Student: The target is a response regulator receiver protein from Sediminispirochaeta.

Target sequence: MQTFILVEPNELFRLGLTLLFRSVGCEVFPVSSGGAAVALMYSREFYDGILMNSNLRTGVNAADAVSMIRSFSQVPILLFDATFHVRPYDSFCCESMPF

Starting nanobody: QVQLQESGGGLVQPGGSLRLSCAASGSTSGLFVLGWYRQAPGKQRELVAAIDILGYTYYADSVKGRFTISRDNAKNTVYLQMNSLKPEDTAVYYCTAFNFLSGETYWGQGTQVTVSS

Nothing here is measured; every structure and every effect on binding is a model's prediction.

The first round is V33F+L101Y. Binder V33 rests against target L12 and G16, while binder L101 grazes target A82. Which binds more strongly, the variant or its parent, the starting design?

Tutor: The parent is predicted to. The variant has no reliable pose, perhaps because phenylalanine is too large for valine's place against the target helix.

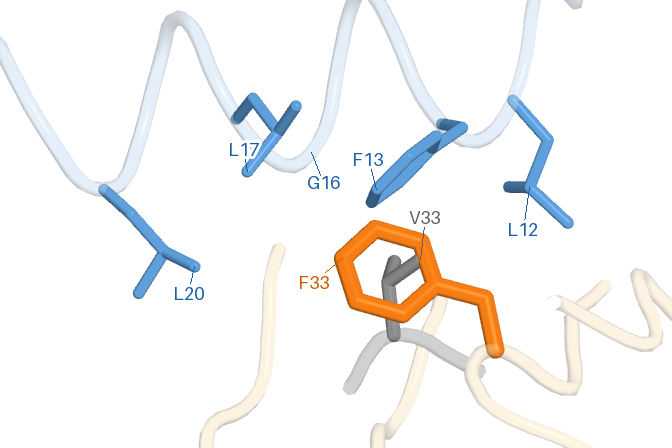
V33F near target L12, F13 and G16, with the old side chain gray, the new one orange and target residues blue. Dashes in these pictures mark polar contacts in a single prediction; a bond that most other predictions lack is treated as absent in the text.

Student: Does L54I+L101R strengthen or weaken the complex? Binder L54 only brushes target L20 and S23, as binder L101 does target A82.

Tutor: Neither, by prediction, so the parent stays. I54 keeps the same faint contacts, and R101 skims target A82, T83 and H85. Both probably lie too near the rim for these edits to matter.

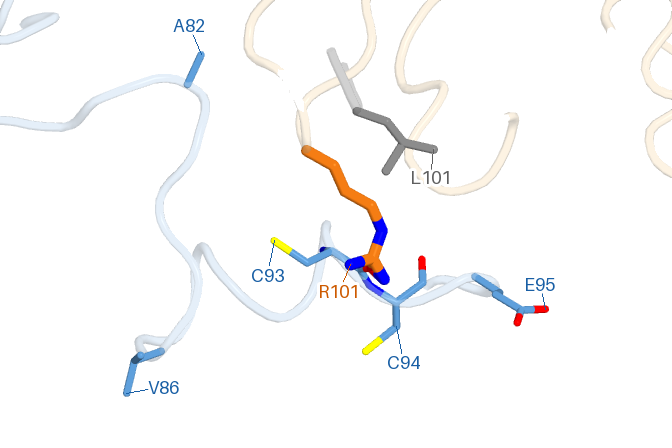
L101R near target A82, V86 and E95.

Student: Would you keep T96P+F98H+F100R or drop it? Binder T96 contacts target L12, binder F98 covers target N10, L12 and F13, and binder F100 just reaches target A82.

Tutor: Drop it; predicted binding suffers, and the placement is uncertain. Histidine may offer too little nonpolar surface, or proline may distort the backbone.

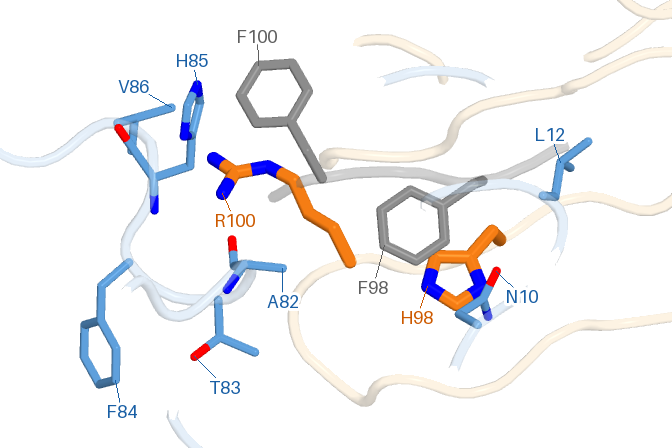
F98H+F100R laid onto the parent's pose, near target N10, L12 and A82.

Student: True or false: T96F+A97W would boost affinity. Binder T96 sits against target L12, which binder A97 hardly reaches.

Tutor: False; computed affinity goes down. No dependable pose emerges, but two large rings plausibly overcrowd the base of CDR3.

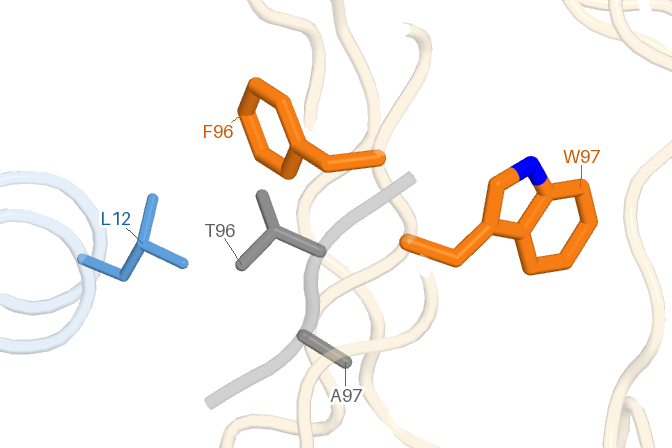
T96F+A97W beside target L12.

Student: How does F32L+A50R+Y58S rank against the parent? Binder F32 lies across target F13, G16, L17 and L20. Binder A50 brushes target L12 and L15, and binder Y58 leans on target L15 and L19.

Tutor: The parent is modelled as stronger, and the variant can't be placed with confidence. Target G16 has no side chain, so it may leave a hollow that phenylalanine fills better than leucine, though the other edits could also be responsible.

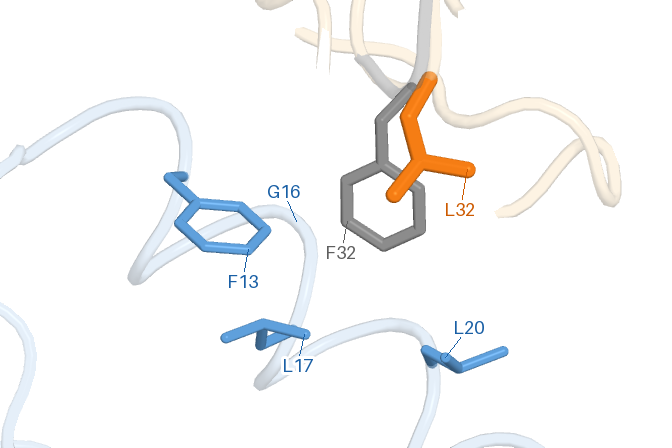
F32L laid onto the parent's pose, with target F13, G16, L17 and L20.

Student: Does Y56L+T105N strengthen or weaken the complex? Binder Y56 contacts target S23, and binder T105 hydrogen-bonds to target N10.

Tutor: It strengthens the predicted complex and becomes the parent. L56 meets target L19 as well as S23, N105 keeps the hydrogen bond, and binder F100 now rests on target F84. Leucine against leucine may bury more nonpolar surface, but the two edits can't be separated.

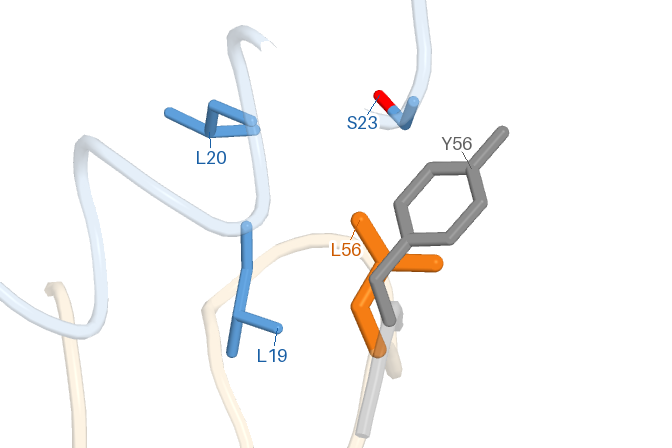
Y56L near target L19, L20 and S23.

Student: Keep or drop V33M+D52W? Binder V33 touches target L12, and binder D52 skims target G16, L19 and L20.

Tutor: Drop it; expected binding suffers badly, with no trustworthy pose. Both side chains grow, which could hold the binder away from the helix.

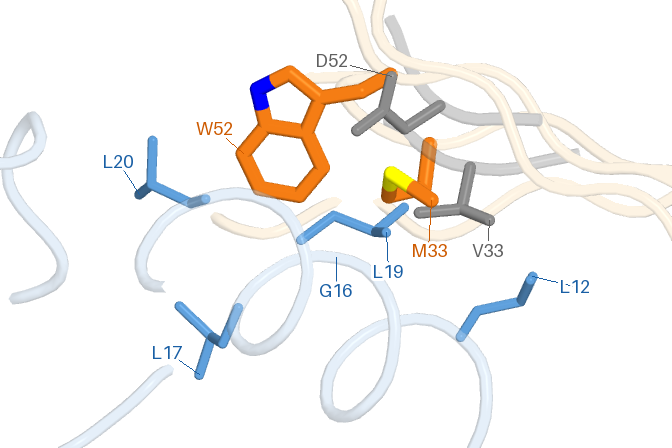
V33M+D52W near target L12, G16, L19 and L20.

Student: True or false: F100Y+L101W+N105F would raise affinity. Binder F100 rests on target F84, binder L101 grazes target T83, and binder N105 hydrogen-bonds to target N10.

Tutor: False; predicted affinity falls sharply, and the arrangement is unresolved. Phenylalanine's side chain cannot make that hydrogen bond, and the extra bulk in CDR3 may add to the cost.

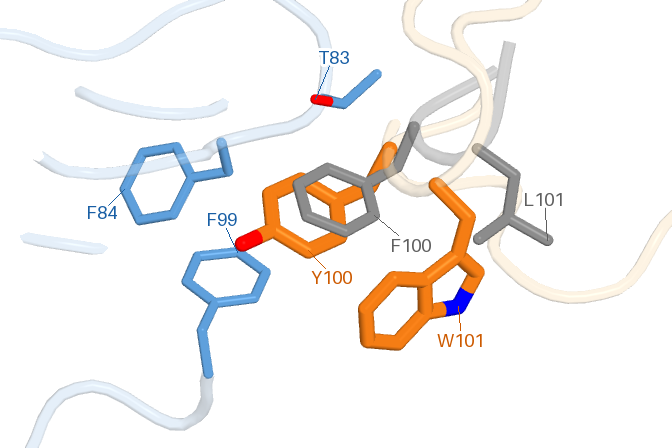
F100Y+L101W near target T83, F84 and F99.

Student: Which binds more strongly, L56F+G103D or the parent? Binder L56 meets target L19 and S23, while binder G103 just reaches target A82.

Tutor: The parent, according to the model, which finds no convincing pose for the variant. A ring may fit position 56 less well than leucine, or the loop may need glycine's flexibility.

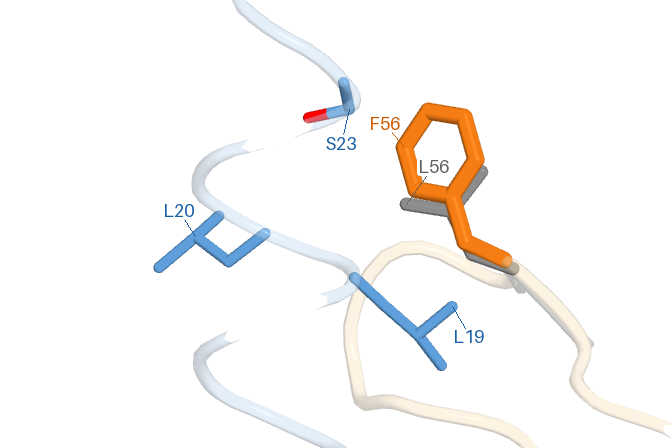
L56F near target L19, L20 and S23.

Student: Does D52V+F100L strengthen or weaken binding? Binder D52 lightly touches target G16, L19 and L20, and binder F100 lies against target F84.

Tutor: It strengthens predicted binding, so both edits carry forward. V52 settles against target L19 and L20, and L100 contacts target F13. A small nonpolar side chain probably suits those target leucines better than aspartate, whose charge is costly to remove from water. The new contact at 100 may help too.

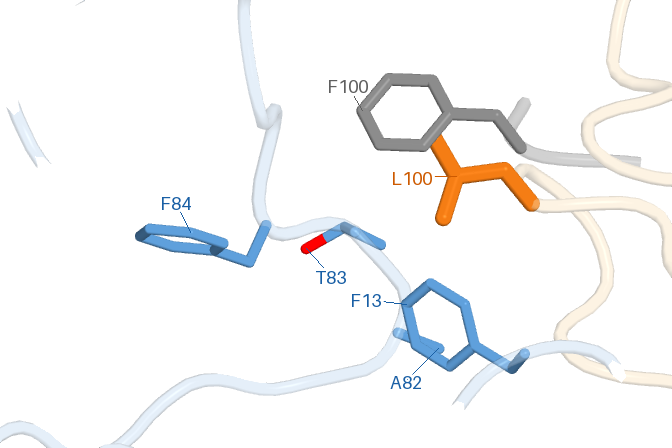
F100L among target F13, A82, T83 and F84.

Student: Would you keep G30S+L34I? Neither binder residue has a lasting contact with the target.

Tutor: Keep it as the new parent; modelled binding improves. S30 and I34 make no steady contact either, and binder F98 loses its packing against target L12. The contacts don't explain this gain.

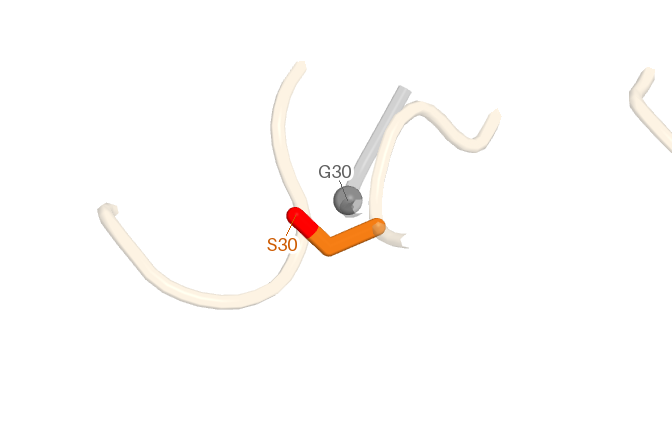
G30S, with no target residue close enough to draw.

Student: True or false: F98R+N105Q would boost affinity. Binder F98 lies against target N10 and F13, and binder N105 hydrogen-bonds to that same N10.

Tutor: False; expected affinity drops. Q105 keeps the bond, but R98 retains only target F13. Binder V52 gains target G16, while binder L47 and T96 lose target L12. Arginine may be a poor substitute for a ring on this largely nonpolar patch.

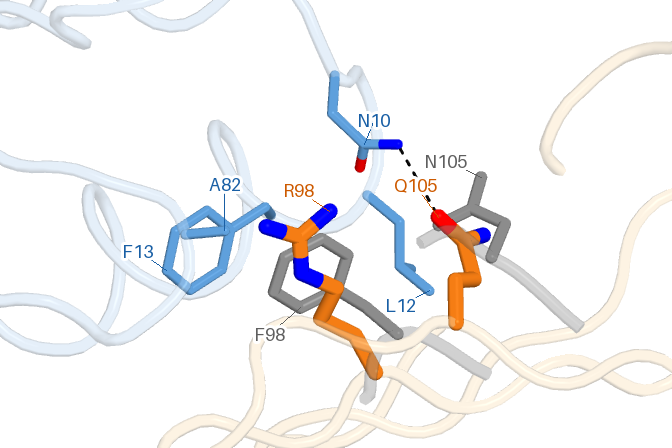
F98R+N105Q near target N10, L12 and F13.

Student: Rank L54V+Y58D against the parent. Binder L54 contacts target L20, and binder Y58 contacts target L15.

Tutor: The variant is predicted to be stronger and takes over as parent. V54 only grazes target L20, while D58 meets target L15 and L19. Binder V33 and V52 gain target G16, and binder L47 gains target E11. Aspartate is no natural partner for leucines, so perhaps the smaller side chains together let the helix seat more closely.

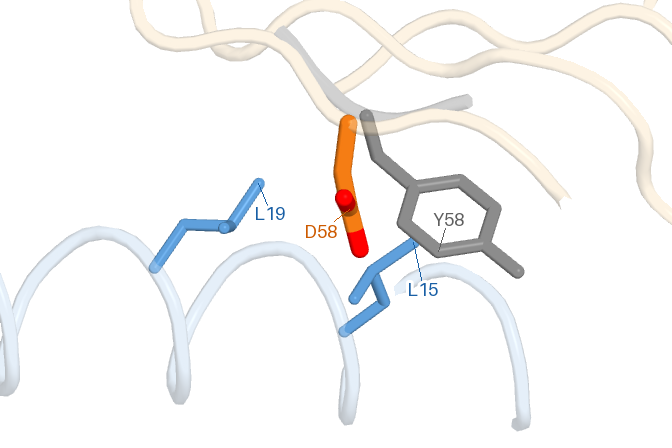
Y58D beside target L15 and L19.

Student: Does T96F+N105F strengthen or weaken the complex? Binder T96 touches target L12, and binder N105 hydrogen-bonds to target N10.

Tutor: It greatly weakens the computed complex, leaving the pose in doubt. Each edit has already appeared in a losing variant; crowding and a lost hydrogen bond are both plausible causes.

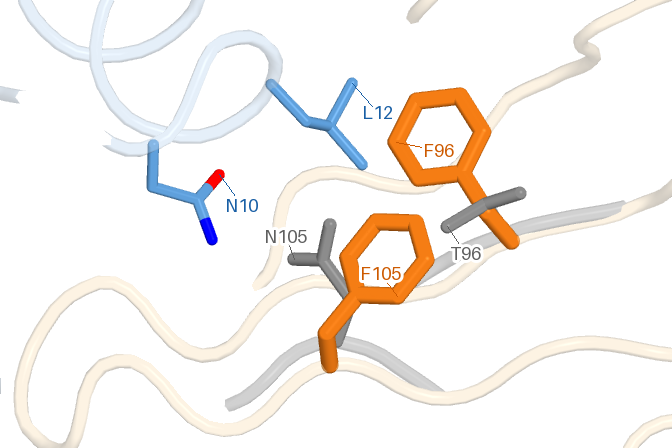
T96F+N105F laid onto the parent's pose, with target N10 and L12.

Student: Keep or drop D58M+A97E? Binder D58 sits against target L15 and L19, and binder A97 brushes target L12.

Tutor: Drop it; predicted binding is far poorer, with no clear placement. Methionine ought to suit leucines, so I suspect the new charge at 97, although this pair can't establish that.

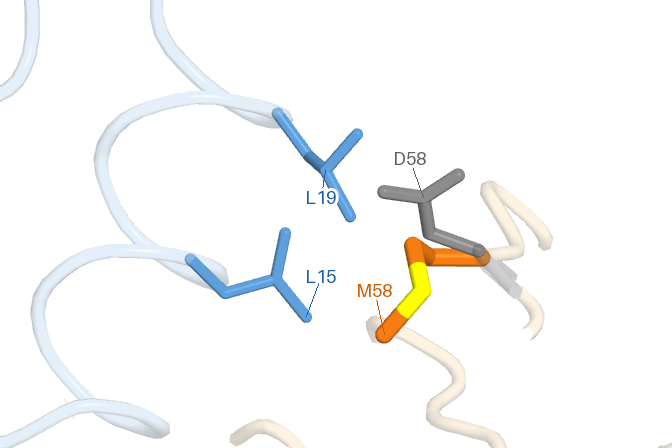
D58M beside target L15 and L19.

Student: True or false: V33E+L100A would increase affinity. Binder V33 contacts target L12 and G16, and binder L100 contacts target F13.

Tutor: False; modelled affinity falls steeply, and no pose is reliable. Glutamate probably brings a charge onto a nonpolar surface, while alanine lacks leucine's reach.

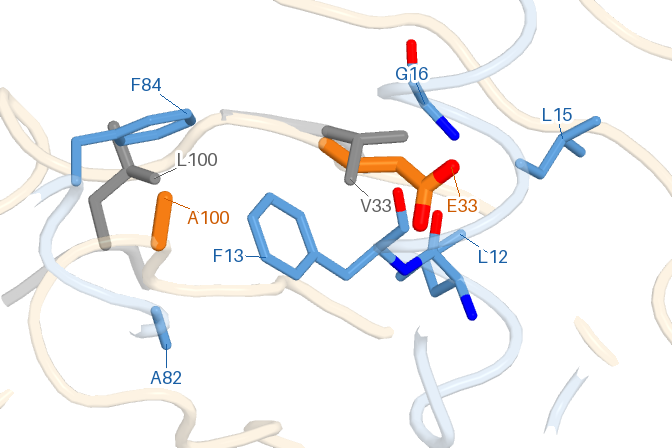
V33E+L100A laid onto the parent's pose, near target L12, F13 and G16.

Student: Which is stronger, L31I+V33I+I53N or the parent? Binder V33 rests on target L12 and G16; binder L31 and I53 make no steady contact.

Tutor: The variant comes out stronger in the prediction and becomes the parent. I33 holds target L12, but both it and binder V52 lose target G16. I31 and N53 stay off the interface. Isoleucine's valine-like branching may preserve the fit, though the contacts don't account for an improvement.

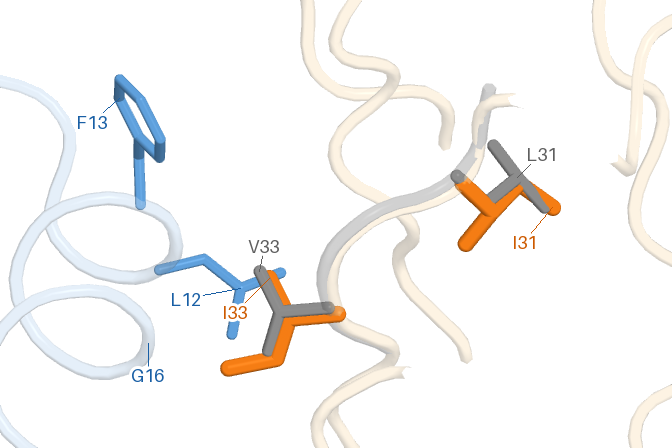
L31I+V33I with target L12, F13 and G16.

Student: Does F32I+V52F+G103Q strengthen or weaken the complex? Binder F32 spans target F13, G16, L17 and L20, binder V52 meets target L19 and L20, and binder G103 grazes target A82.

Tutor: It weakens predicted binding severely, and the pose shifts. I32 keeps only target F13, F52 meets target G16 and L20, and Q103 rests on target A82 while hydrogen-bonding to target N53. Target L12 trades binder T96 for binder F98. The new contacts apparently can't replace the ring's broad coverage at 32.

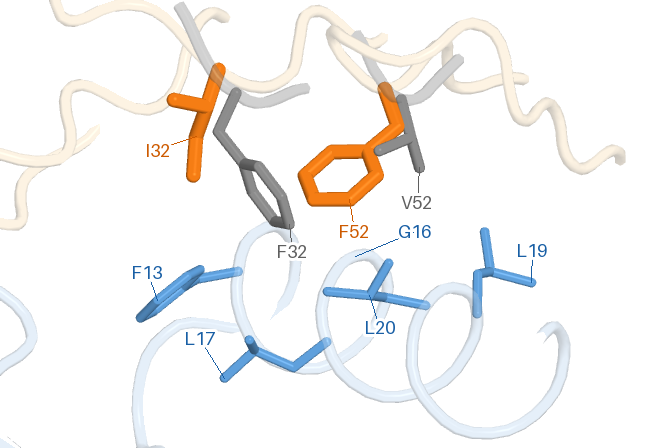
F32I+V52F near target F13, G16, L19 and L20.

Student: Would you keep L100N+N105Y? Binder L100 leans on target F13, and binder N105 hydrogen-bonds to target N10.

Tutor: Drop it; computed binding suffers heavily. N100 merely skims target A82, T83 and F84, and Y105 touches target N10 without the hydrogen bond. Losing a nonpolar contact and a polar one together is the likely cost.

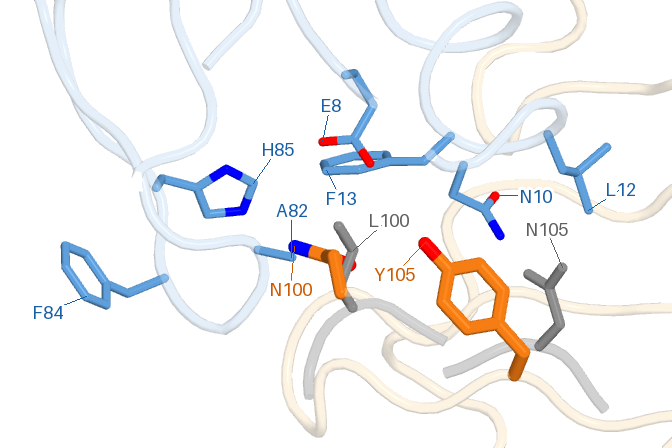
L100N+N105Y near target N10, F13, A82 and F84.

Student: Which design is best overall?

Tutor: The one carrying G30S+L31I+V33I+L34I+D52V+I53N+L54V+Y56L+Y58D+F100L+T105N. It is predicted to bind far better than the start, with a confidently modelled interface.

Its sequence: QVQLQESGGGLVQPGGSLRLSCAASGSTSSIFIIGWYRQAPGKQRELVAAIVNVGLTDYADSVKGRFTISRDNAKNTVYLQMNSLKPEDTAVYYCTAFNLLSGENYWGQGTQVTVSS

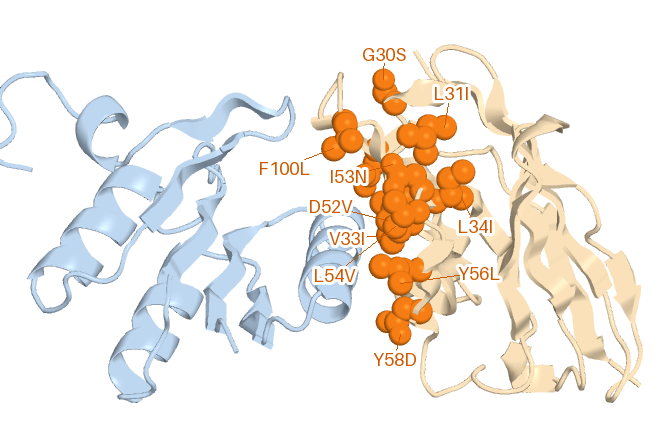
The final complex, with the target pale blue, the binder pale orange and side chains that differ from the start as orange spheres.

Student: What does this target want from a binder?

Tutor: The predictions favor a close, mostly nonpolar fit along the target helix from L12 to S23. Every round combines edits, so preferences at single positions are inferences.

On the binder, they favor aromatic F32 over target F13, G16, L17 and L20, and F98 against target N10 and F13. Around those rings go modest branched side chains: binder I33, L47 and T96 on target L12, binder V52 and L56 on target L19 and L20, and binder L100 on target F13. Binder D58 also fits beside target L15 and L19, despite its charge. Hydrogen bonds come from binder Y37 to target E11, and from a small polar residue at binder 105 to target N10.

The predictions argue against replacing the binder's rings at 32 or 98, adding rings at 33, 52, 96, 97 or 105, putting a charge at 33 or 97, and making 100 tiny or polar.